Scientist: The target is S-adenosylmethionine tRNA ribosyltransferase from Alphaproteobacteria: MSPGRADIRAALLALAARRGPGKTFCPSEVARGLAADWRALMPEIRAEAARLQAEGHLQGFQRGRPVDPATARGPIRLGLPRG

The starting nanobody, numbered sequentially along its chain, is: QVQLVESGGGLVQPGGSLRLSCAASGFSPDEYALYNLGWFRQAPGQGLEAVAAINVLIGRTYYADSVKGRFTISRDNSKNTLYLQMNSLRAEDTAVYYCAAKFGFWGGGGGGVQYWGQGTLVTVSS

Predicted structure:
């Protein structure tokens, strides 16, 4: 019923791939697709985004600059790593 | 313009099968990936009941308890077409079936649905 860590991971990777290199998305887009109470899911979304970043599969951005999704304050964007 | 167009409804005997289709068009690609697509139904004199849905992005499915094991939702990955295979039909499955696109959890009486189809009638009767 509720989304698990695997659902969050799959959704982050799938959305990043759909958007493609050079494009970003808001973590809330993933949360809204997975849960009615999407705000409650946001901390787990950001934690999983940080794990994916450490693995080299995703990257957080704030004001166009790389940030750590787990610790950055305020709104962030996510996307494929810039290479 | 976003459109959802259902087909496949009709008259069937109890224990029979029908397959409903929903052709989706007009979505922007970025918006489409964020939806759950699925089916609600409304029997005569009743409210809307969530039946089944699939999350476009990750393929996670939902089924109402009343249809689990009898109905199967699927999507053609190469087309914007959603299917509902309905087996072991019962008289209480008689309803108008609506294709719908919705963010978030698929449940309740249709709150939060962004787009509706016009509906297709399924009648299960001897």
């Amino acid at each position: 019923m509720s989304p698990g860590r695997a659902d969050i991971r799959a959704a982050l990777l799938a959305l990043a791939a759909r958007r493609g290199p050079g494009k970003t998305f808001c973590p809330s887009e993933v949360a809204r697709g997975l849960a009615a109470d999407w705000r409650a899911l946001m901390p787990e979304i950001r934690a999983e985004a940080a794990r994916l970043q450490a693995e080299g599969h995703l990257q957080g951005f704030q004001r166009g600059r790389p940030v750590d999704p787990a610790t950055a304050r305020g709104p962030i964007r996510l996307g494929l790593p810039r290479g | 313009q976003v459109q959802l167009v259902e087909s496949g409804g009709g008259l069937v005997q109890p224990g029979g099968s029908l397959r409903l289709s929903c052709a989706a068009s007009g979505f922007s690609p970025d918006e489409y990936a964020l939806y759950n697509l699925g089916w609600f139904r409304q029997a005569p004199g009743q409210g809307l009941e969530a039946v089944a849905a699939i999350n476009v992005l990750i393929g996670r499915t939902y089924y109402a308890d009343s249809v689990k094991g009898r109905f199967t939702i699927s999507r053609d990955n190469s087309k914007n077409t959603l299917y509902l295979q309905m087996n072991s039909l019962r008289a209480e499955d008689t309803a108008v079936y609506y294709c719908a696109a919705k963010f978030g959890f698929w449940g309740g009486g249709g709150g939060g649905v962004q787009y509706w189809g016009q509906g297709t009638l399924v009648t299960v009767s001897s």

Colleague: All structures and binding outcomes here are computed rather than measured.

Scientist: Binder W106, in CDR3, has no lasting contact with the target. Could you check whether W106L gives the target a stronger partner than the starting design?

Colleague: Yes, a stronger partner is predicted, and this variant becomes the reference, the best design so far. L106 makes no lasting contact either, so the contacts don't explain the gain.

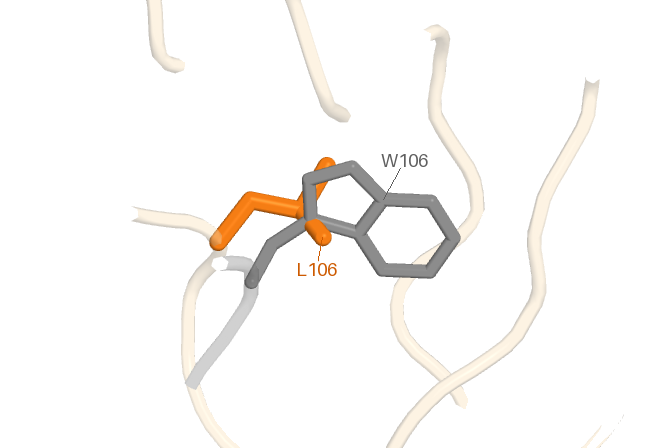
W106L is shown with the old side chain gray and the new one orange; target residues, blue in close-ups, are too distant to appear here. Throughout, dashed lines are the polar contacts of just the one model drawn; the text counts only contacts that most of the models share.

Scientist: Binder F103, also in CDR3, rests against target R32. Evaluate how F103R compares with the reference.

Colleague: It probably outperforms the reference, and the swap is kept. R103 only grazes target E29, but a positive side chain may suit that acidic neighbor better than an uncharged ring does.

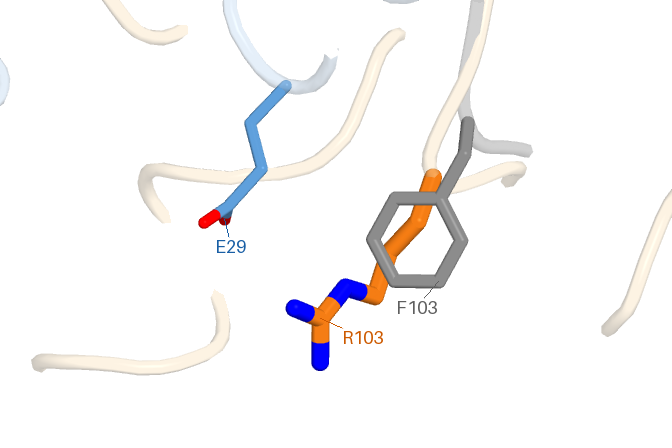
F103R is shown near target E29, with the old binder laid onto the new pose.

Scientist: Binder I58, in CDR2, sits against target D7, A10, A11 and L34, while G104 in CDR3 brushes target R32 and G33. Does the variant with I58W and G104W show enhanced affinity?

Colleague: No, predicted affinity is greatly diminished, and the reference stays. The variant cannot be placed reliably on the target. Two bulky rings may crowd the interface, though neither swap can be blamed individually.

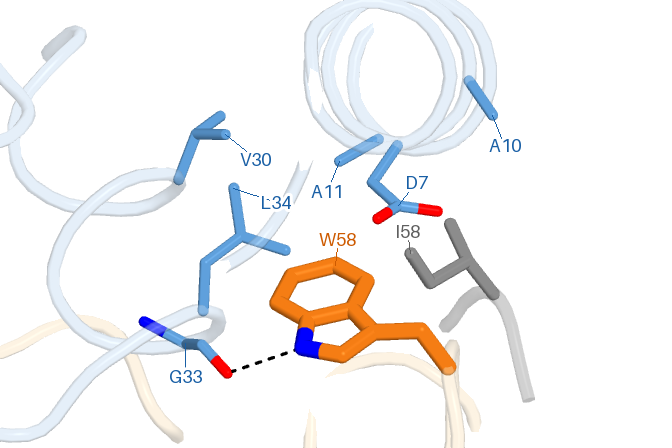
I58W is shown with target D7, A10, A11, V30, G33 and L34.

Scientist: Binder R60, in CDR2, hydrogen-bonds to the backbone of target M1 and S2, lies against P3 and D7, and forms a salt bridge with D7. Does R60N strengthen binding?

Colleague: No, modelled binding gets much weaker, so R60 stays. N60 holds none of those contacts. Asparagine is short and neutral, so it probably lacks both the reach and the charge to engage target D7.

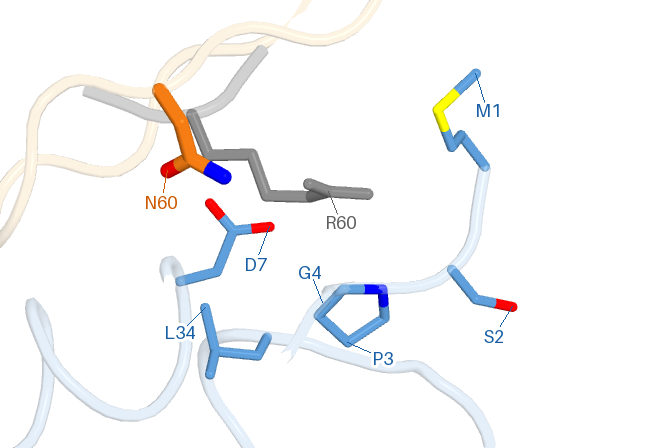
R60N is shown with target M1, S2, P3, G4, D7 and L34.

Scientist: R60K changes that same arginine, and G107T changes a CDR3 glycine with no stable target contact. Could you check whether together they make a stronger partner?

Colleague: Yes, a stronger one is predicted, and both enter the reference. K60 keeps the packing and salt bridge with target D7 but drops the backbone hydrogen bonds, while T107 just reaches target A36. Considering the asparagine result, positive charge near D7 seems more important than those bonds. Which swap supplies the gain is unresolved.

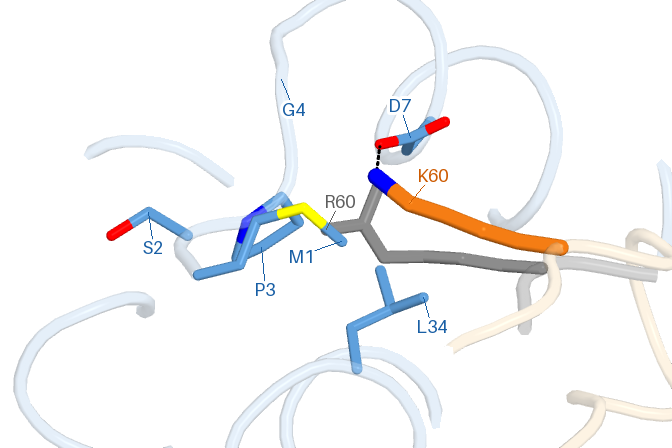
R60K is shown with target M1, S2, P3, G4, D7 and L34.

Scientist: Binder Y35, in CDR1, makes no consistent target contact. Evaluate how Y35L affects the binder.

Colleague: It probably matches the reference and is not adopted. L35 makes no consistent contact either. Nearby, binder P29 gains a backbone hydrogen bond to target R18, and binder D30 a salt bridge with it. The loop may settle differently, but the added contacts bring no clear predicted benefit.

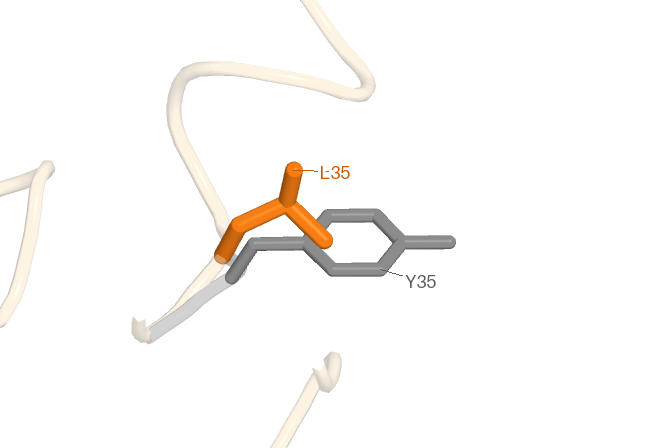
Y35L is shown, with no target residue close enough to draw.

Scientist: Binder K60 pairs with target D7, while Q114 in CDR3 has no regular target partner. Does the variant with K60R and Q114D show enhanced affinity?

Colleague: No, computed affinity is comparable, and the reference is unchanged. R60 keeps the D7 contacts and adds a hydrogen bond to the target S2 backbone, while D114 finds no partner. Either positive side chain appears able to serve D7, although the two swaps could mask each other's effects.

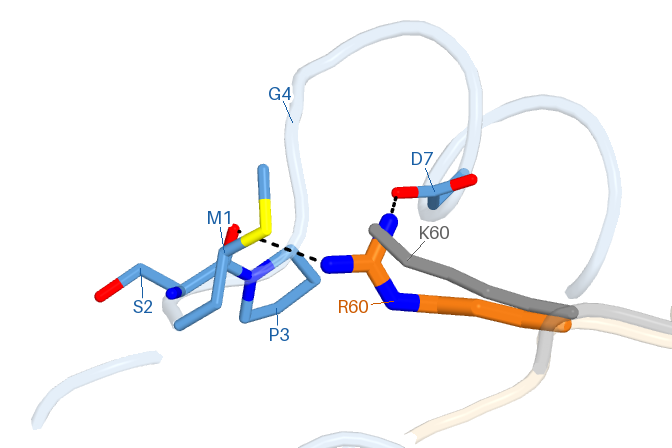
K60R is shown with target M1, S2, P3, G4 and D7.

Scientist: Now K60R, at that same D7 contact, comes with K102N, at a CDR3 lysine with no persistent target contact. Does this pair strengthen binding?

Colleague: No, binding is predicted to get weaker, so neither is kept. R60 retains the salt bridge and bonds to the backbone of target M1 and S2, and N102 does not engage the target. Elsewhere, binder L34 loses its packing against target L15, which may contribute to the decline.

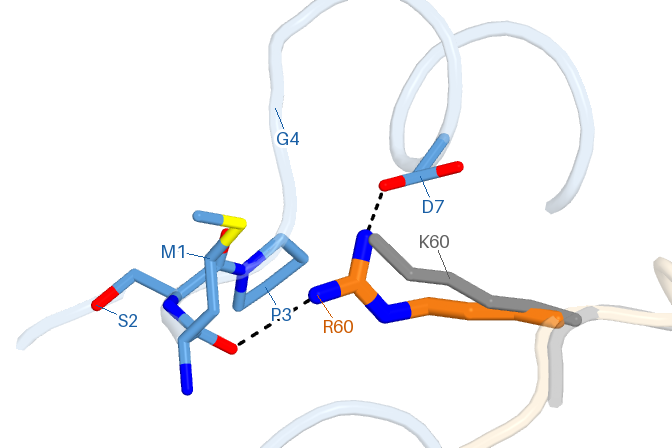
K60R, from the variant also carrying K102N, is shown with target M1 through G4 and D7.

Scientist: Could you check whether K102N alone, replacing that unengaged lysine, gives the target a stronger partner?

Colleague: No, an equivalent one is predicted, and K102 stays. N102 again makes no lasting contact. This suggests that the preceding decline comes from K60R or from the combination, rather than from K102N by itself.

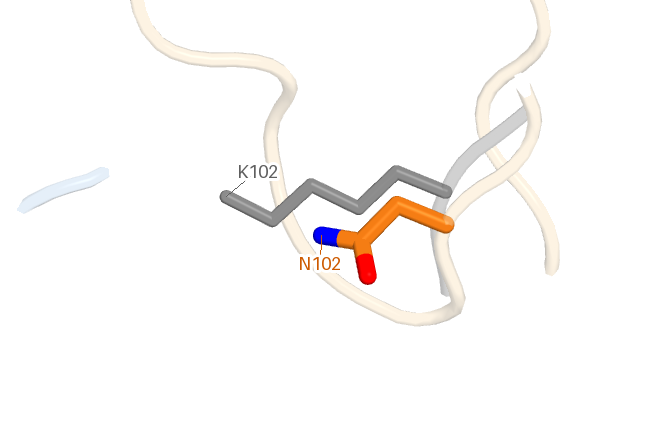
K102N is shown, with no target residue near enough to appear.

Scientist: Binder L34, in CDR1, leans on target L15. Binder F105, in CDR3, covers target L34, A35 and A36 and shares a backbone-to-backbone hydrogen bond with R32. Evaluate L34R together with F105E.

Colleague: It probably underperforms the reference by a wide margin, and both swaps are dropped. No reliable bound arrangement emerges. Each swap puts a charge where a hydrophobic side chain meets nonpolar target residues. The cost of pulling those charges out of water is a plausible cause, though their shares can't be separated.

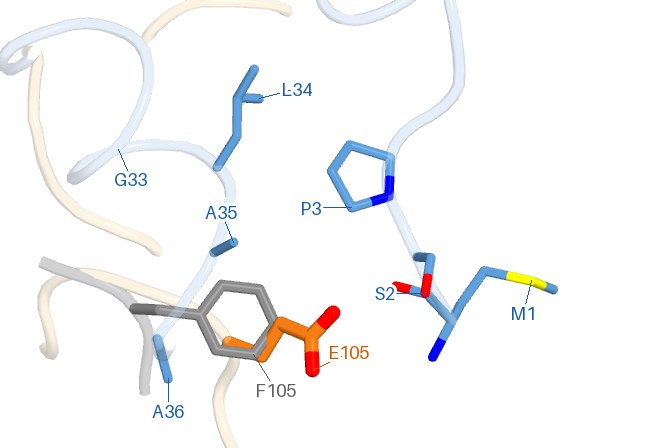
F105E is shown with target residues including G33, L34, A35 and A36.

Scientist: Binder G109 and Q114, both in CDR3, lack stable target contacts. Does the variant with G109N and Q114D show enhanced affinity?

Colleague: Yes, predicted affinity is enhanced, and both join the reference. Neither new residue settles against the target, so the contacts offer no explanation. Q114D also appears in the earlier neutral pair with K60R, but that doesn't isolate G109N as the cause.

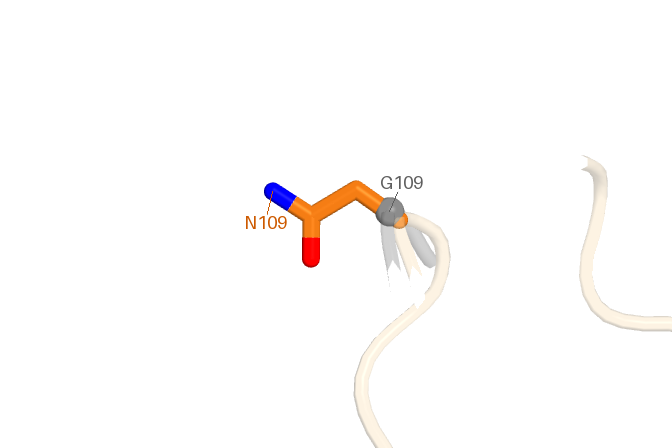
G109N is shown, with no target residue within drawing range.

Scientist: Binder I58 now touches target D7, A10 and A11, and F105 still covers target L34 through A36 and bonds to R32. Do I58Y and F105W strengthen binding?

Colleague: No, computed binding gets far weaker, and the reference stands. Y58 keeps the same neighbors and adds target L34, while W105 keeps the packing and backbone bond. No lost contact accounts for the drop. The larger rings may fit these surfaces poorly, at either position or both.

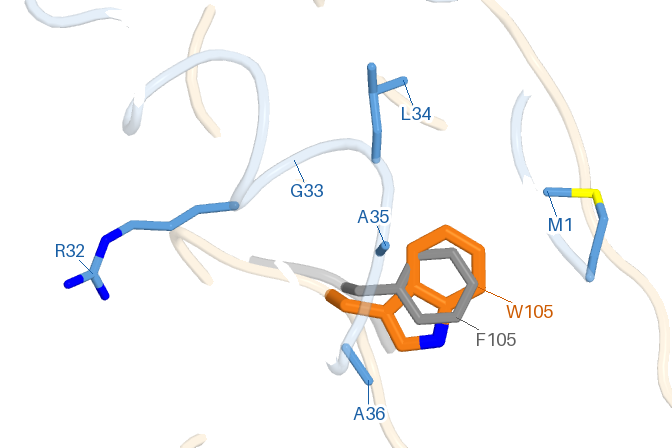
F105W is shown with target M1, R32, G33, L34, A35 and A36.

Scientist: Could you check whether F105M alone, on that same target patch, makes a stronger partner?

Colleague: No, an equivalent one is expected, so F105 remains. M105 still lies against target L34, A35 and A36, but without the backbone bond to R32. A flexible hydrophobic side chain apparently can stand in for the ring, and that bond seems dispensable here.

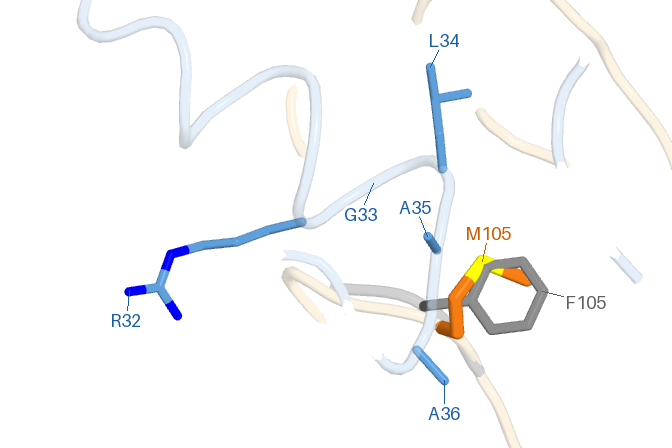
F105M is shown with target R32, G33, L34, A35 and A36.

Scientist: Binder T107 lightly brushes target A36, and D114 has no regular target contact. Evaluate T107N together with D114F.

Colleague: It probably underperforms the reference, so T107 and D114 stay. N107 brushes A36 as before and F114 finds no partner, leaving the loss unexplained by contacts. An effect on the shape of CDR3 is possible, but speculative.

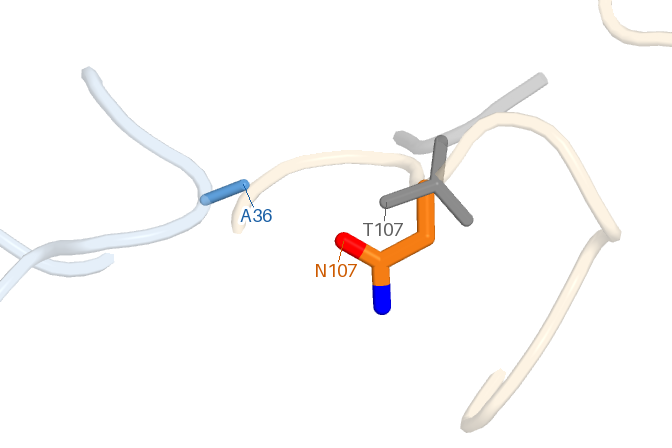
T107N is shown beside target A36.

Scientist: In CDR2, binder V56 grazes target R18, and I58 rests on target D7, A10 and A11. Does the variant with V56S and I58L show enhanced affinity?

Colleague: No, modelled affinity is sharply diminished, and neither swap is carried forward. S56 loses touch with the target, while L58 keeps its neighbors and adds target L34. Packing is lost between binder L34 and target E29, binder L57 and target A14, and binder K60 and target D7. Binder Y62 now meets target M1, and binder R103 comes close to the similarly charged target R19. One or both swaps may shift how the nanobody sits, loosening the fit and introducing repulsion.

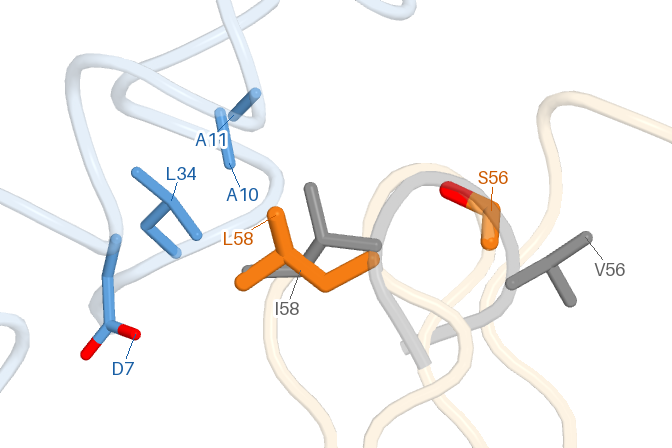
I58L and V56S are shown with target D7, A10, A11 and L34.

Scientist: Binder N36, in CDR1, hydrogen-bonds to the backbone of target G33. Does N36T strengthen binding?

Colleague: No, predicted binding gets much weaker, and N36 stays. The variant has no dependable placement on the target. Threonine is polar too, but it is shorter and branched, so it probably cannot reproduce the amide's bond to G33.

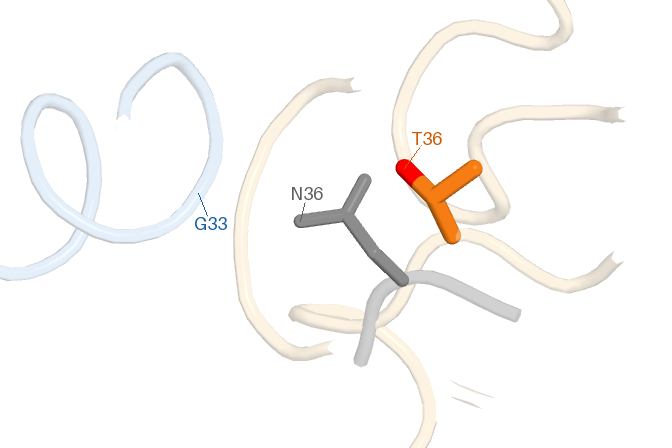
N36T is shown beside target G33.

Scientist: Which design comes out best overall?

Colleague: The one carrying R60K, F103R, W106L, G107T, G109N and Q114D. It is predicted to bind far better than the start, with a confidently modelled interface in which binder R103 forms a salt bridge with target E29. Its sequence is: QVQLVESGGGLVQPGGSLRLSCAASGFSPDEYALYNLGWFRQAPGQGLEAVAAINVLIGKTYYADSVKGRFTISRDNSKNTLYLQMNSLRAEDTAVYYCAAKRGFLTGNGGGVDYWGQGTLVTVSS

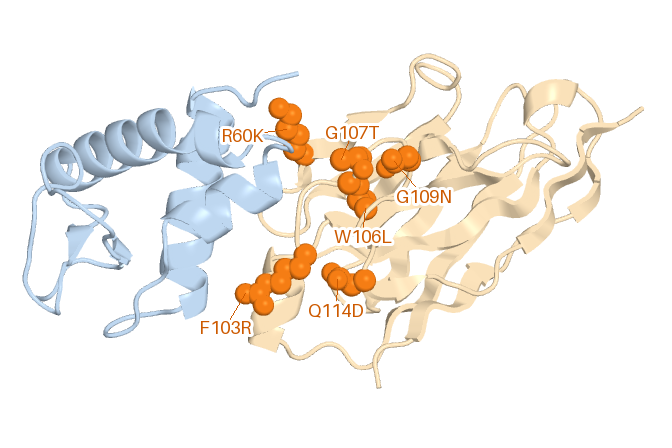
The whole final complex is shown with the target pale blue, the binder pale orange and side chains that differ from the start as orange spheres.

Scientist: So what does this target want from a binder?

Colleague: The predictions favor closely fitted hydrophobic contacts supported by two positive charges. Binder L57 and I58 lie along the target helix spanning D7 to L15, binder L34 meets target L15 and E29, and binder A33 meets target R18. At binder position 105, phenylalanine or methionine suits the target patch from L34 to A36. The charges are binder K60 facing target D7, where arginine also makes the salt bridge, and binder R103 facing target E29. The amides of binder N36 and N55 hold the target G33 backbone.

The predictions argue against shortening and neutralizing binder position 60, or putting threonine at 36. From paired swaps, they also disfavor charges at 34 and 105, larger rings at 58, 104 and 105, and even the modest V56S with I58L. Every variant replacing I58 fares far worse, always alongside another swap, so isoleucine is the cautious choice. CDR3 positions with little direct contact, such as 106, 107, 109 and 114, offer room for predicted gains, provided the hydrophobic fit, the G33 hydrogen bonds and the charge pairs are preserved.